# Fitting an antibody to rings, acids and loops on a bacterial SRPBCC protein

How does an antibody grip a surface that is partly greasy, partly acidic and largely made of loops? This site on a bacterial SRPBCC domain-containing protein posed that problem. Its strands placed Y66, L70 and F89 near the charged E71, a helix presented both E120 and W123, and a loop through G164, F165 and D166 offered backbone as well as side chains. A binder had to cover the nonpolar parts while leaving the polar groups with partners.

Target sequence: MAEYDWSQFHVRMYYLAPLNEVFRRFSTAAGLQSFFIHHATHSSAEGVNRAADEIVQTGDRYHWVYVHSLEHGGTFERVEPDRLVCFTFGHMKVNVSFRDLGQATEVDLHQTNCAIVDPERVWQHVNCRSCWIYFMTNLRSVLAGGPDLRDHDHPNWNDSVSIGFDPESGPGVPRRPTA

Starting antibody Fv: VH: QVQLPESGPRLVKPSETLSLTCSVSGESIFTYKQFWTWIRQHPGKGLEWIGNINYMEMRSYSPSLKTRLTISIDTSKNQFYLRLNSATAADTAVYYCARLHLIYIDPFLKYWIMDVWGQGTTVTVSS VL: DIVMTQSPLSLPVTPGEPASISCRSSQSLLYDEDNNFLDWYLQKPGQSPQLLIYLASKRFSGVPDRFSGSGSGTYFTLKISRVEAEDVGVYYCMQGLHYQLTFGQGTKVEIK

A model of the two together, with the target as the first chain:
């Protein structure tokens, strides 16, 4: 029996869209903003800004603003057009690979360097994996001409996922009914 | 017992960078449970939030300071830092670091409280 | 930005008497049906701030029961049922609804 490796995870999805279009969703500021990031800025290592529709290159830096004004910065460590986008994600790394299946594009998102001890394991593995599934499912809607599934109309409610885990009390329970 | 001593130069010349360190003791800074926060207080004035950072390097900045402000974290040293570029006399203040601690209202609803504060350090920007 | 406005800014008190401080926000701090994202802090003379009340009405660990918070939406009140000498200092409300946190101006409580 193979032992499950908590230090990493994959999310694999299939999109009914051309490979170049799917690749650009993960590799341009406008692409990431369409399903994942609130505001994205990409620049070269020298600080020259990329256009919103410009594919990032190896060594480019990102600055991402999430809902409620949280901000995150990192580096695109490796970019191979139509094949691979790799970027830092805090202390972790995310490698997104793309394969043309003829009638669909396969996307494999691989996150590594996740903590392997509780409770950090839950947040870095289960929570991150759940959020990637949410955003990559949103991409399926957007690529099909459907709605953006994120809740932009309720700014007090996060457009991410809650996994309902409190390390002291365990799995979530329903809210109590009012008397 | 968690403690958050602030350190750095007490005197900064105008146009130079104001740099402070918060050294966290009593717990690891590498945790989802906390945001690490900078707050300042001008002489005779109230509290002003500057910004915060967590172990994932997720940041939030005061809009009025954002263009000059960098907050960073080094989990190997158990420290987080404040850099404020192009200092002026208006940056003279007591600077606090604080712990913004995660509590759960229920397993689905998170809340953040500032439950531990440093003792504060006075920085003077002398023109 | 959510603007927090406290009243009064200065509050002279006599020990043993009640005191009341108000805080008004420019936007509702009600997150859901039940939870207002409003905290109260006390900065005693020469000390760092300390948390008193969170979620508008919940006392932090070790805070005496003479302190109580109330209010909802855009208007909140901190009450001290019987002021003691150690209660002097500056009281701040703070909103935590947004990650860009904001404090009120402070209310200085002094013995007459």
């Amino acid at each position: 029996m193979a032992e499950y490796d908590w230090s990493q995870f994959h999310v694999r999805m299939y999109y009914l869209a051309p490979l170049n279009e799917v690749f650009r969703r993960f590799s341009t500021a406008a692409g990431l903003q369409s399903f994942f990031i609130h505001h994205a800025t990409h620049s070269s290592a020298e600080g020259v800004n990329r256009a919103a529709d410009e594919i990032v290159q190896t060594g480019d830096r990102y600055h991402w603003v999430y809902v409620h004004s949280l901000e995150h910065g990192g580096t695109f460590e490796r970019v191979e057009p139509d094949r691979l986008v790799c970027f830092t994600f805090g202390h972790m790394k995310v490698n997104v690979s793309f394969r043309d299946l003829g009638q669909a594009t396969e996307v494999d998102l691989h996150q590594t360097n996740c903590a392997i001890v509780d409770p950090e394991r839950v947040w870095q593995h289960v929570n991150c994996r759940s959020c990637w599934i949410y955003f990559m499912t949103n991409l399926r809607s957007v690529l099909a001409g459907g709605p953006d599934l994120r809740d932009h109309d309720h700014p007090n409610w996060n457009d991410s996922v809650s996994i309902g885990f409190d390390p002291e009390s365990g799995p979530g329970v329903p809210r109590r009914p009012t008397a | 017992q968690v403690q958050l001593p602030e350190s750095g130069p007490r005197l900064v010349k105008p146009s130079e960078t104001l740099s402070l360190t918060c050294s966290v003791s009593g717990e690891s800074i590498f945790t989802y449970k906390q945001f690490w926060t900078w707050i300042r207080q001008h002489p005779g004035k109230g509290l002003e939030w500057i910004g915060n950072i967590n172990y994932m390097e997720m940041r939030s900045y005061s809009p009025s300071l954002k263009t000059r402000l960098t907050i960073s974290i080094d989990t190997s040293k158990n420290q987080f830092y404040l850099r404020l570029n192009s200092a002026t006399a208006a940056d003279t203040a007591v600077y606090y670091c604080a712990r913004l601690h995660l509590i759960y209202i229920d397993p689905f609803l998170k809340y953040w409280i500032m439950d531990v504060w440093g003792q504060g350090t006075t920085v003077t920007v002398s023109s | 930005d959510i603007v927090m406005t406290q009243s009064p800014l200065s509050l002279p008190v006599t020990p043993g008497e009640p005191a009341s401080i108000s805080c008004r926000s420019s936007q509702s701090l009600l997150y859901d049906e039940d939870n207002n994202f409003l905290d109260w802090y006390l900065q005693k003379p020469g000390q760092s701030p300390q948390l008193l009340i969170y979620l508008a009405s919940k006392r932090f660990s070790g805070v005496p029961d003479r302190f109580s918070g109330s209010g909802s939406g855009t208007y909140f009140t901190l009450k001290i049922s019987r002021v003691e000498a150690e209660d002097v200092g500056v009281y701040y409300c703070m909103q935590g609804l947004h990650y860009q946190l904001t404090f009120g101006q402070g209310t200085k409580v002094e013995i007459k």

Every structure and every effect on binding described here was predicted by computer, not measured. Residues are numbered sequentially along each chain, without an antibody numbering scheme. Antibody residues are labelled heavy or light, and each variant was built from and compared with the current lead, initially the starting Fv.

## 1. Heavy M58->A

Predicted affinity fell sharply with heavy M58->A. In CDR-H2, the methionine had rested against the target's Y66, L70 and H72, whereas the alanine variant could not be placed reliably on the target. A long, flexible, nonpolar side chain can mould itself between rings and a leucine, and a methyl group probably left that space unfilled.

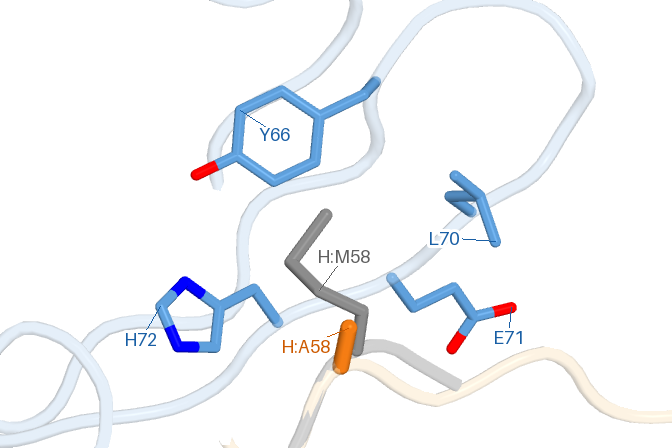
Heavy M58->A laid onto the earlier pose near target Y66, L70, E71 and H72, with the old side chain gray, the new one orange and the target's residues blue. Here and below, any dashes link polar atoms that lie close in one sampled model; only those that persist from model to model count as bonds in the text.

## 2. Heavy Y32->W

Heavy Y32->W left predicted affinity about the same. This CDR-H1 tyrosine had touched the target's P119, E120, W123 and P167, hydrogen bonding to W123 and, through its backbone, to E120. Tryptophan kept only the packing with W123. Elsewhere, heavy Y104 gained a hydrogen bond to the backbone of target F165, and heavy K110 left W123. A large ring beside W123 may have been enough, and the lead stayed unchanged.

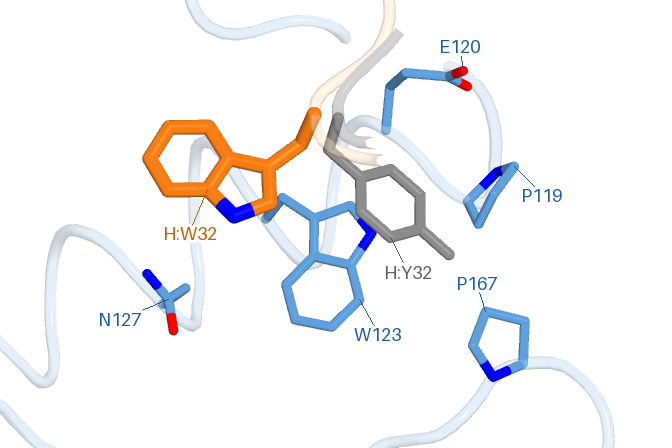
Heavy Y32->W beside target P119, E120, W123, N127 and P167.

## 3. Heavy Y32->D

With heavy Y32->D, predicted affinity was far lower. The tyrosine's contacts with the target's helix gave way to no dependable binding geometry at all. Aspartate removed the ring and put a negative charge near target E120. Since tryptophan had been tolerated, the likely trouble was lost bulk, charge repulsion or both, more than the missing hydroxyl.

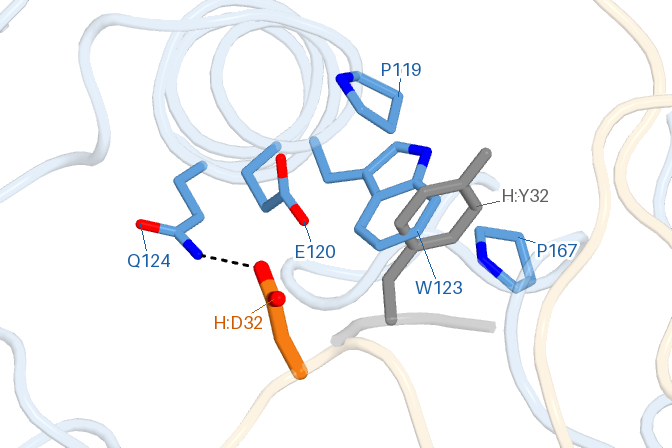
Heavy Y32->D with target P119, E120, W123, Q124 and P167.

## 4. Light D32->N

Predicted affinity held steady after light D32->N. Neither residue at this CDR-L1 position made lasting contact with the target, which may be why removing the charge mattered little. Other contacts were reshuffled: heavy F35 and heavy W112 reached target W157 as light Y31 left it, and heavy K110 traded target W123 for a backbone hydrogen bond to N158. The replacement was not kept.

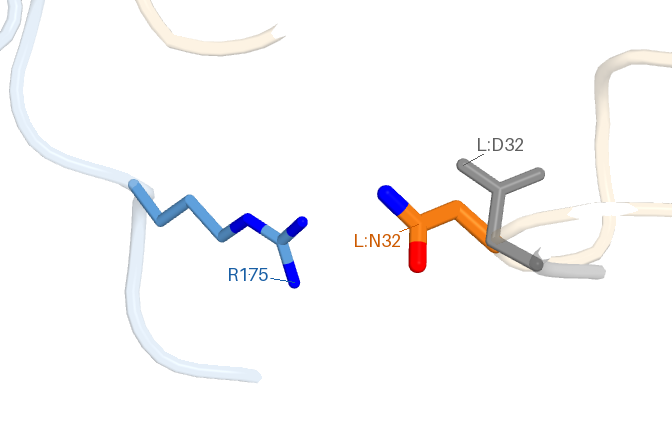
Light D32->N and target R175.

## 5. Heavy F30->Q, heavy D106->W and light L97->R

Together, heavy F30->Q, heavy D106->W and light L97->R were expected to reduce affinity severely. Heavy F30 had lain against target H91, heavy D106 had grazed R175, and light L97 had contacted N156. Afterwards, the complex had no trustworthy arrangement. Two nonpolar side chains had become polar and a small acid had become a bulky ring, but their effects could not be separated.

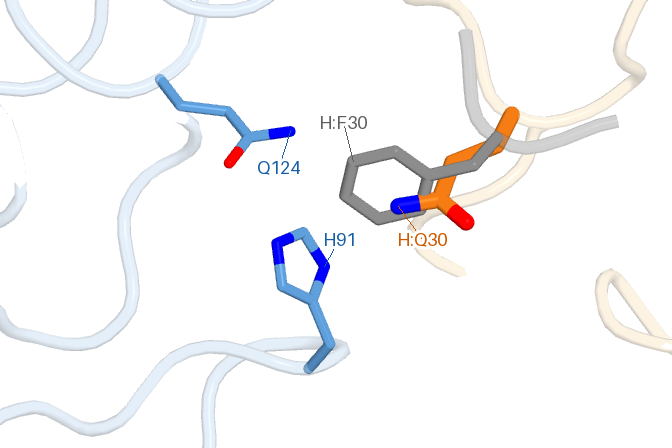
Heavy F30->Q near target H91 and Q124.

## 6. Heavy Y104->R, heavy D106->G and light N35->Q

The combination of heavy Y104->R, heavy D106->G and light N35->Q made little difference to predicted affinity. In CDR-H3, the tyrosine had spanned target W123, D166 and P167, while arginine retained only W123, which heavy K110 no longer touched. Glycine gave up the aspartate's faint contact with R175, and light position 35 stayed out of steady contact. Arginine's flat, charged tip can lie against an aromatic ring and perhaps stood in for tyrosine. The lead did not change.

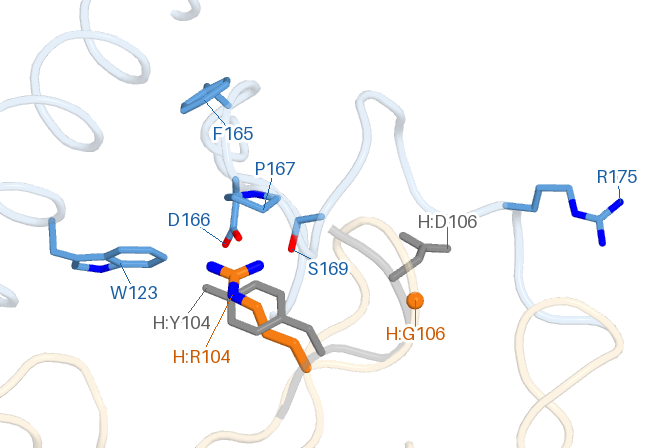
Heavy Y104->R and heavy D106->G among target W123, F165, D166, P167, S169 and R175.

## 7. Heavy T31->L

Heavy T31->L was essentially neutral for predicted affinity. The CDR-H1 threonine had hydrogen bonded to target E120, which leucine merely brushed. That bond appeared dispensable, possibly because water can satisfy an exposed glutamate nearly as well. With nothing gained, threonine stayed.

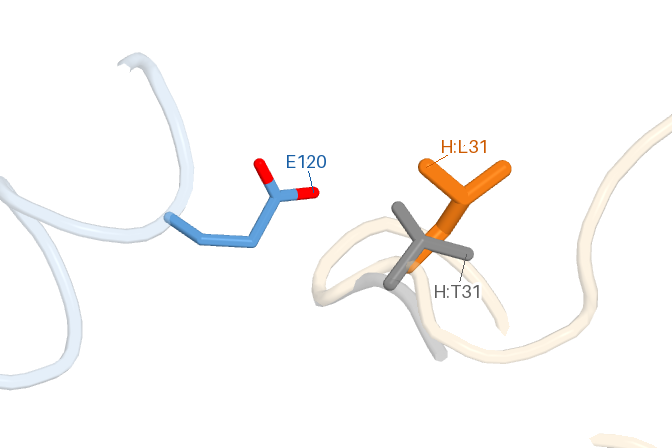
Heavy T31->L next to target E120.

## 8. Heavy S60->N

Predicted affinity was lower with heavy S60->N. The CDR-H2 serine had only skimmed target S69 and L70, and asparagine added weak contacts with H68 and P171. The antibody also shifted. Heavy F35 and heavy L100 met target P171, but heavy Y104 lost W123 and P167, and heavy P107 lost G164. The larger side chain may have nudged the binder into a poorer fit for CDR-H3.

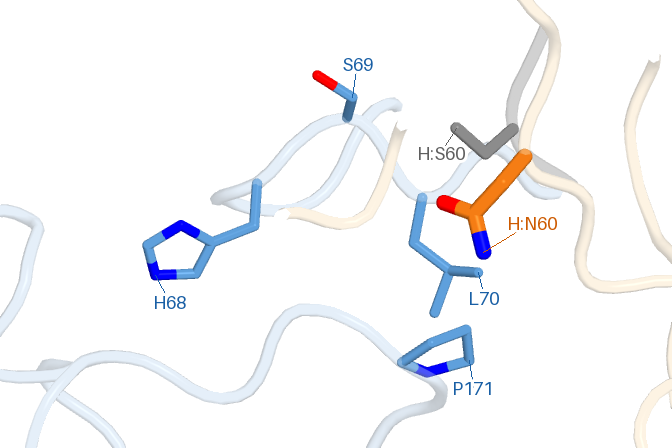
Heavy S60->N with target H68, S69, L70 and P171.

## 9. Heavy F35->W, heavy R59->Y and light Q100->R

Predicted affinity rose with heavy F35->W, heavy R59->Y and light Q100->R, and all three entered the new lead. The clearest change was at heavy position 59 in CDR-H2. Arginine had made a backbone-to-backbone hydrogen bond with target E71. Tyrosine preserved it, settled against E71 and H72, and hydrogen bonded to H63.

Heavy position 35 still contacted target L70, light position 100 still just reached S69, and heavy Y104 gained a bond to the F165 backbone. A ring tipped with a hydroxyl plausibly suited the histidine-rich strands, although this variant could not assign the gain to any one replacement.

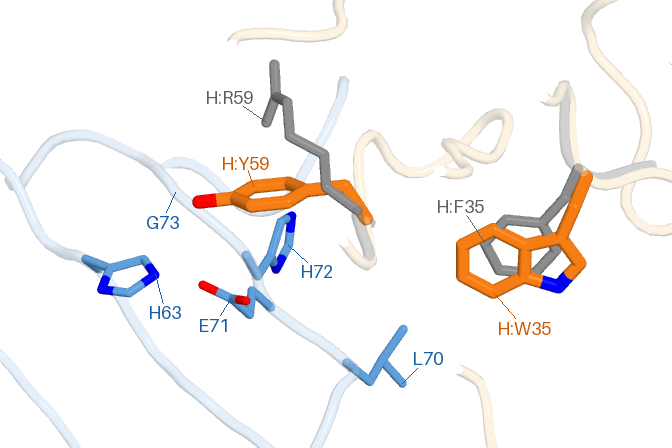
Heavy R59->Y and heavy F35->W against target H63, L70, E71, H72 and G73.

## 10. Heavy P107->G

Heavy P107->G was expected to enhance affinity, and it was carried forward. In the current lead, this CDR-H3 proline had leaned on target G164, D166 and G172. Glycine instead formed a backbone-to-backbone hydrogen bond with F165, while light H98 gained a hydrogen bond to target N156. Proline has no amide hydrogen to donate and restricts the chain's shape, so glycine probably freed the two loops to pair directly.

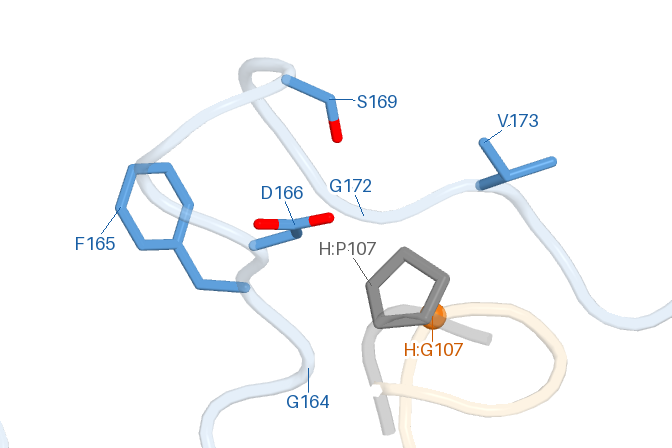
Heavy P107->G alongside target G164, F165, D166, S169, G172 and V173.

## 11. Heavy W35->F

Predicted affinity was higher after heavy W35->F, which restored the original CDR-H1 residue and became the current lead. Both rings contacted target L70, so the local contacts did not explain the gain, though light Y31 acquired a backbone hydrogen bond to target W157. The result suggested that tryptophan had been a passenger in variant 9, with the benefit coming from one or both of its companions.

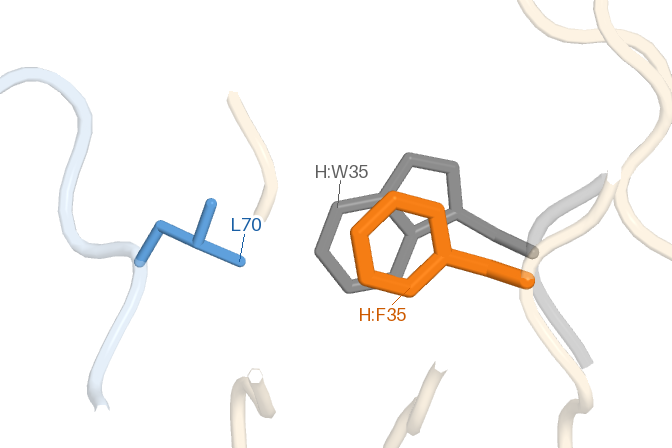
Heavy W35->F at target L70.

## 12. Heavy E57->G, Y59->K and G107->T

Combining heavy E57->G, Y59->K and G107->T sent predicted affinity far lower. Heavy position 57 stayed marginal to target E71 and H72. Lysine kept the backbone bond and packing with E71 but lost tyrosine's contacts with H63 and H72.

In the lead, heavy G107 had paired with the backbones of both target F165 and D166. Threonine kept only the F165 bond and pressed against G164 and F165. The antibody moved, and light Y31 lost target W157. Weakening two separate patches at once may explain the size of the drop.

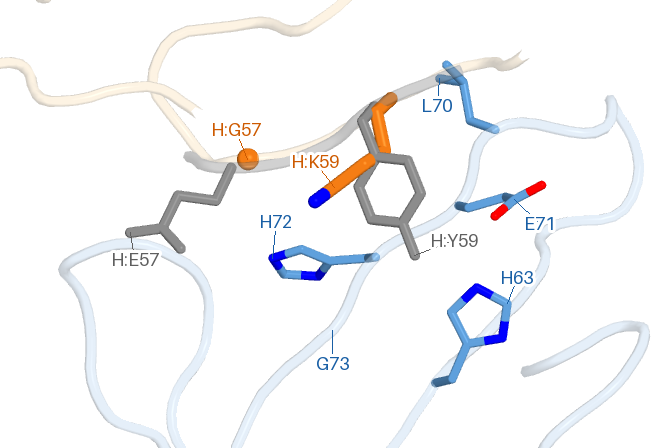
Heavy Y59->K and heavy E57->G near target H63, L70, E71, H72 and G73.

## 13. Heavy F30->M, heavy F108->L and light Y99->F

Heavy F30->M, heavy F108->L and light Y99->F together lowered predicted affinity. Each position kept its target partners: H91 for heavy 30, G164 for heavy 108, and H68 and L70 for light 99. Heavy Y55 gained a hydrogen bond to target Q124, while light Y31 lost one to the N156 backbone. These contacts did not clearly account for the decline. Losing two flat rings and a hydroxyl may have subtly worsened the fit.

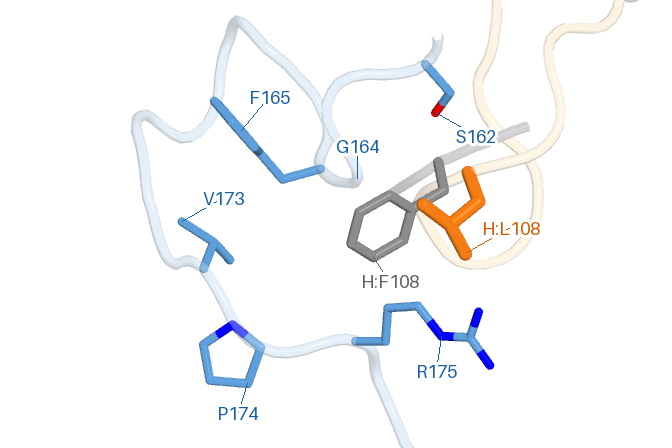
Heavy F108->L with target S162, G164, F165, V173, P174 and R175.

## 14. Heavy T31->N, E57->G and Y59->K

Predicted affinity fell with heavy T31->N, E57->G and Y59->K. Asparagine lost threonine's hydrogen bond to target E120, and glycine remained at the fringe of E71 and H72. Of the tyrosine's contacts, lysine retained only the backbone bond to E71, forming no salt bridge despite its charge. Heavy Y55 gained a bond to target Q124.

Because the E120 bond had been expendable in variant 7, suspicion fell on the CDR-H2 pair. The milder loss than in variant 12 also hinted that threonine at heavy 107 had added a cost there.

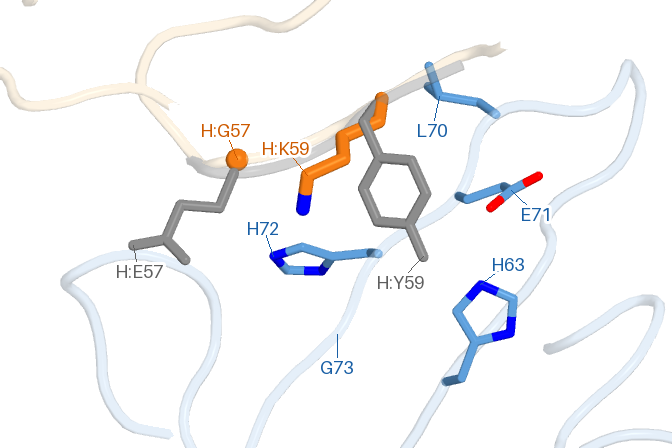
Heavy Y59->K and heavy E57->G beside target H63, L70, E71, H72 and G73.

## 15. Light L30->N

Light L30->N left predicted affinity practically unchanged. The CDR-L1 leucine had made only glancing contact with target N156, and asparagine hydrogen bonded to it through its own backbone. That bond brought no evident benefit, and the replacement was not adopted.

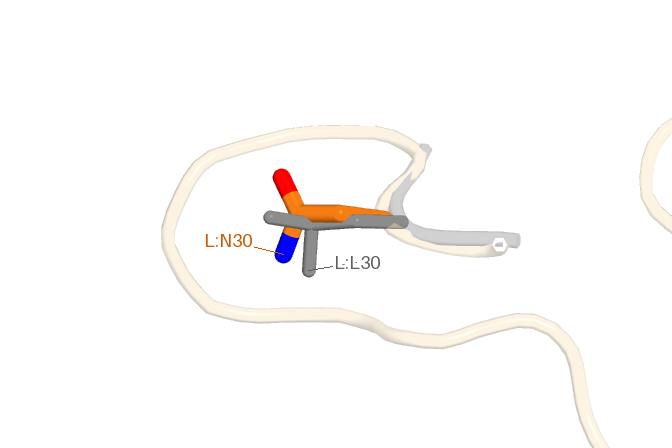
Close-up of light L30->N, with no target residue near enough to be drawn.

## What this target wants

The best design was variant 11, which differed from the start by heavy R59->Y, heavy P107->G and light Q100->R. Its predicted affinity was far higher, and its interface was modelled with confidence.

Final sequence: VH: QVQLPESGPRLVKPSETLSLTCSVSGESIFTYKQFWTWIRQHPGKGLEWIGNINYMEMYSYSPSLKTRLTISIDTSKNQFYLRLNSATAADTAVYYCARLHLIYIDGFLKYWIMDVWGQGTTVTVSS VL: DIVMTQSPLSLPVTPGEPASISCRSSQSLLYDEDNNFLDWYLQKPGQSPQLLIYLASKRFSGVPDRFSGSGSGTYFTLKISRVEAEDVGVYYCMQGLHYRLTFGQGTKVEIK

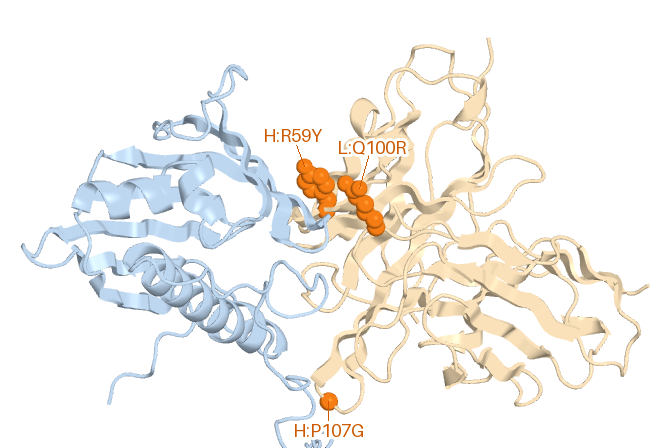
The whole final complex, with the target pale blue, the binder pale orange and the side chains that differ from the start as orange spheres.

On the target's strands, the predictions favored a long nonpolar side chain at heavy 58, methionine here, to cover Y66, L70 and H72. They preferred phenylalanine to tryptophan at heavy 35, and the best designs carried tyrosine at heavy 59, reaching target H63 and H72. At the helix, they favored an aromatic residue at heavy 32 against target W123. Along the F165 loop, they favored glycine at heavy 107, with its backbone free to pair.

Supporting contacts came from heavy F30, heavy F108, light Y31 and light Y99, and from salt bridges joining heavy K33 to target E168 and heavy K66 to target E71. None was tested alone.

The predictions argued against alanine at heavy 58, aspartate at heavy 32, asparagine at heavy 60 and proline at heavy 107. Less directly, they disfavored lysine at heavy 59 paired with glycine at heavy 57. Single replacements at heavy 31, light 30 and light 32 changed little, so the modelled advantage lay in filling the nonpolar patches while letting the backbones meet.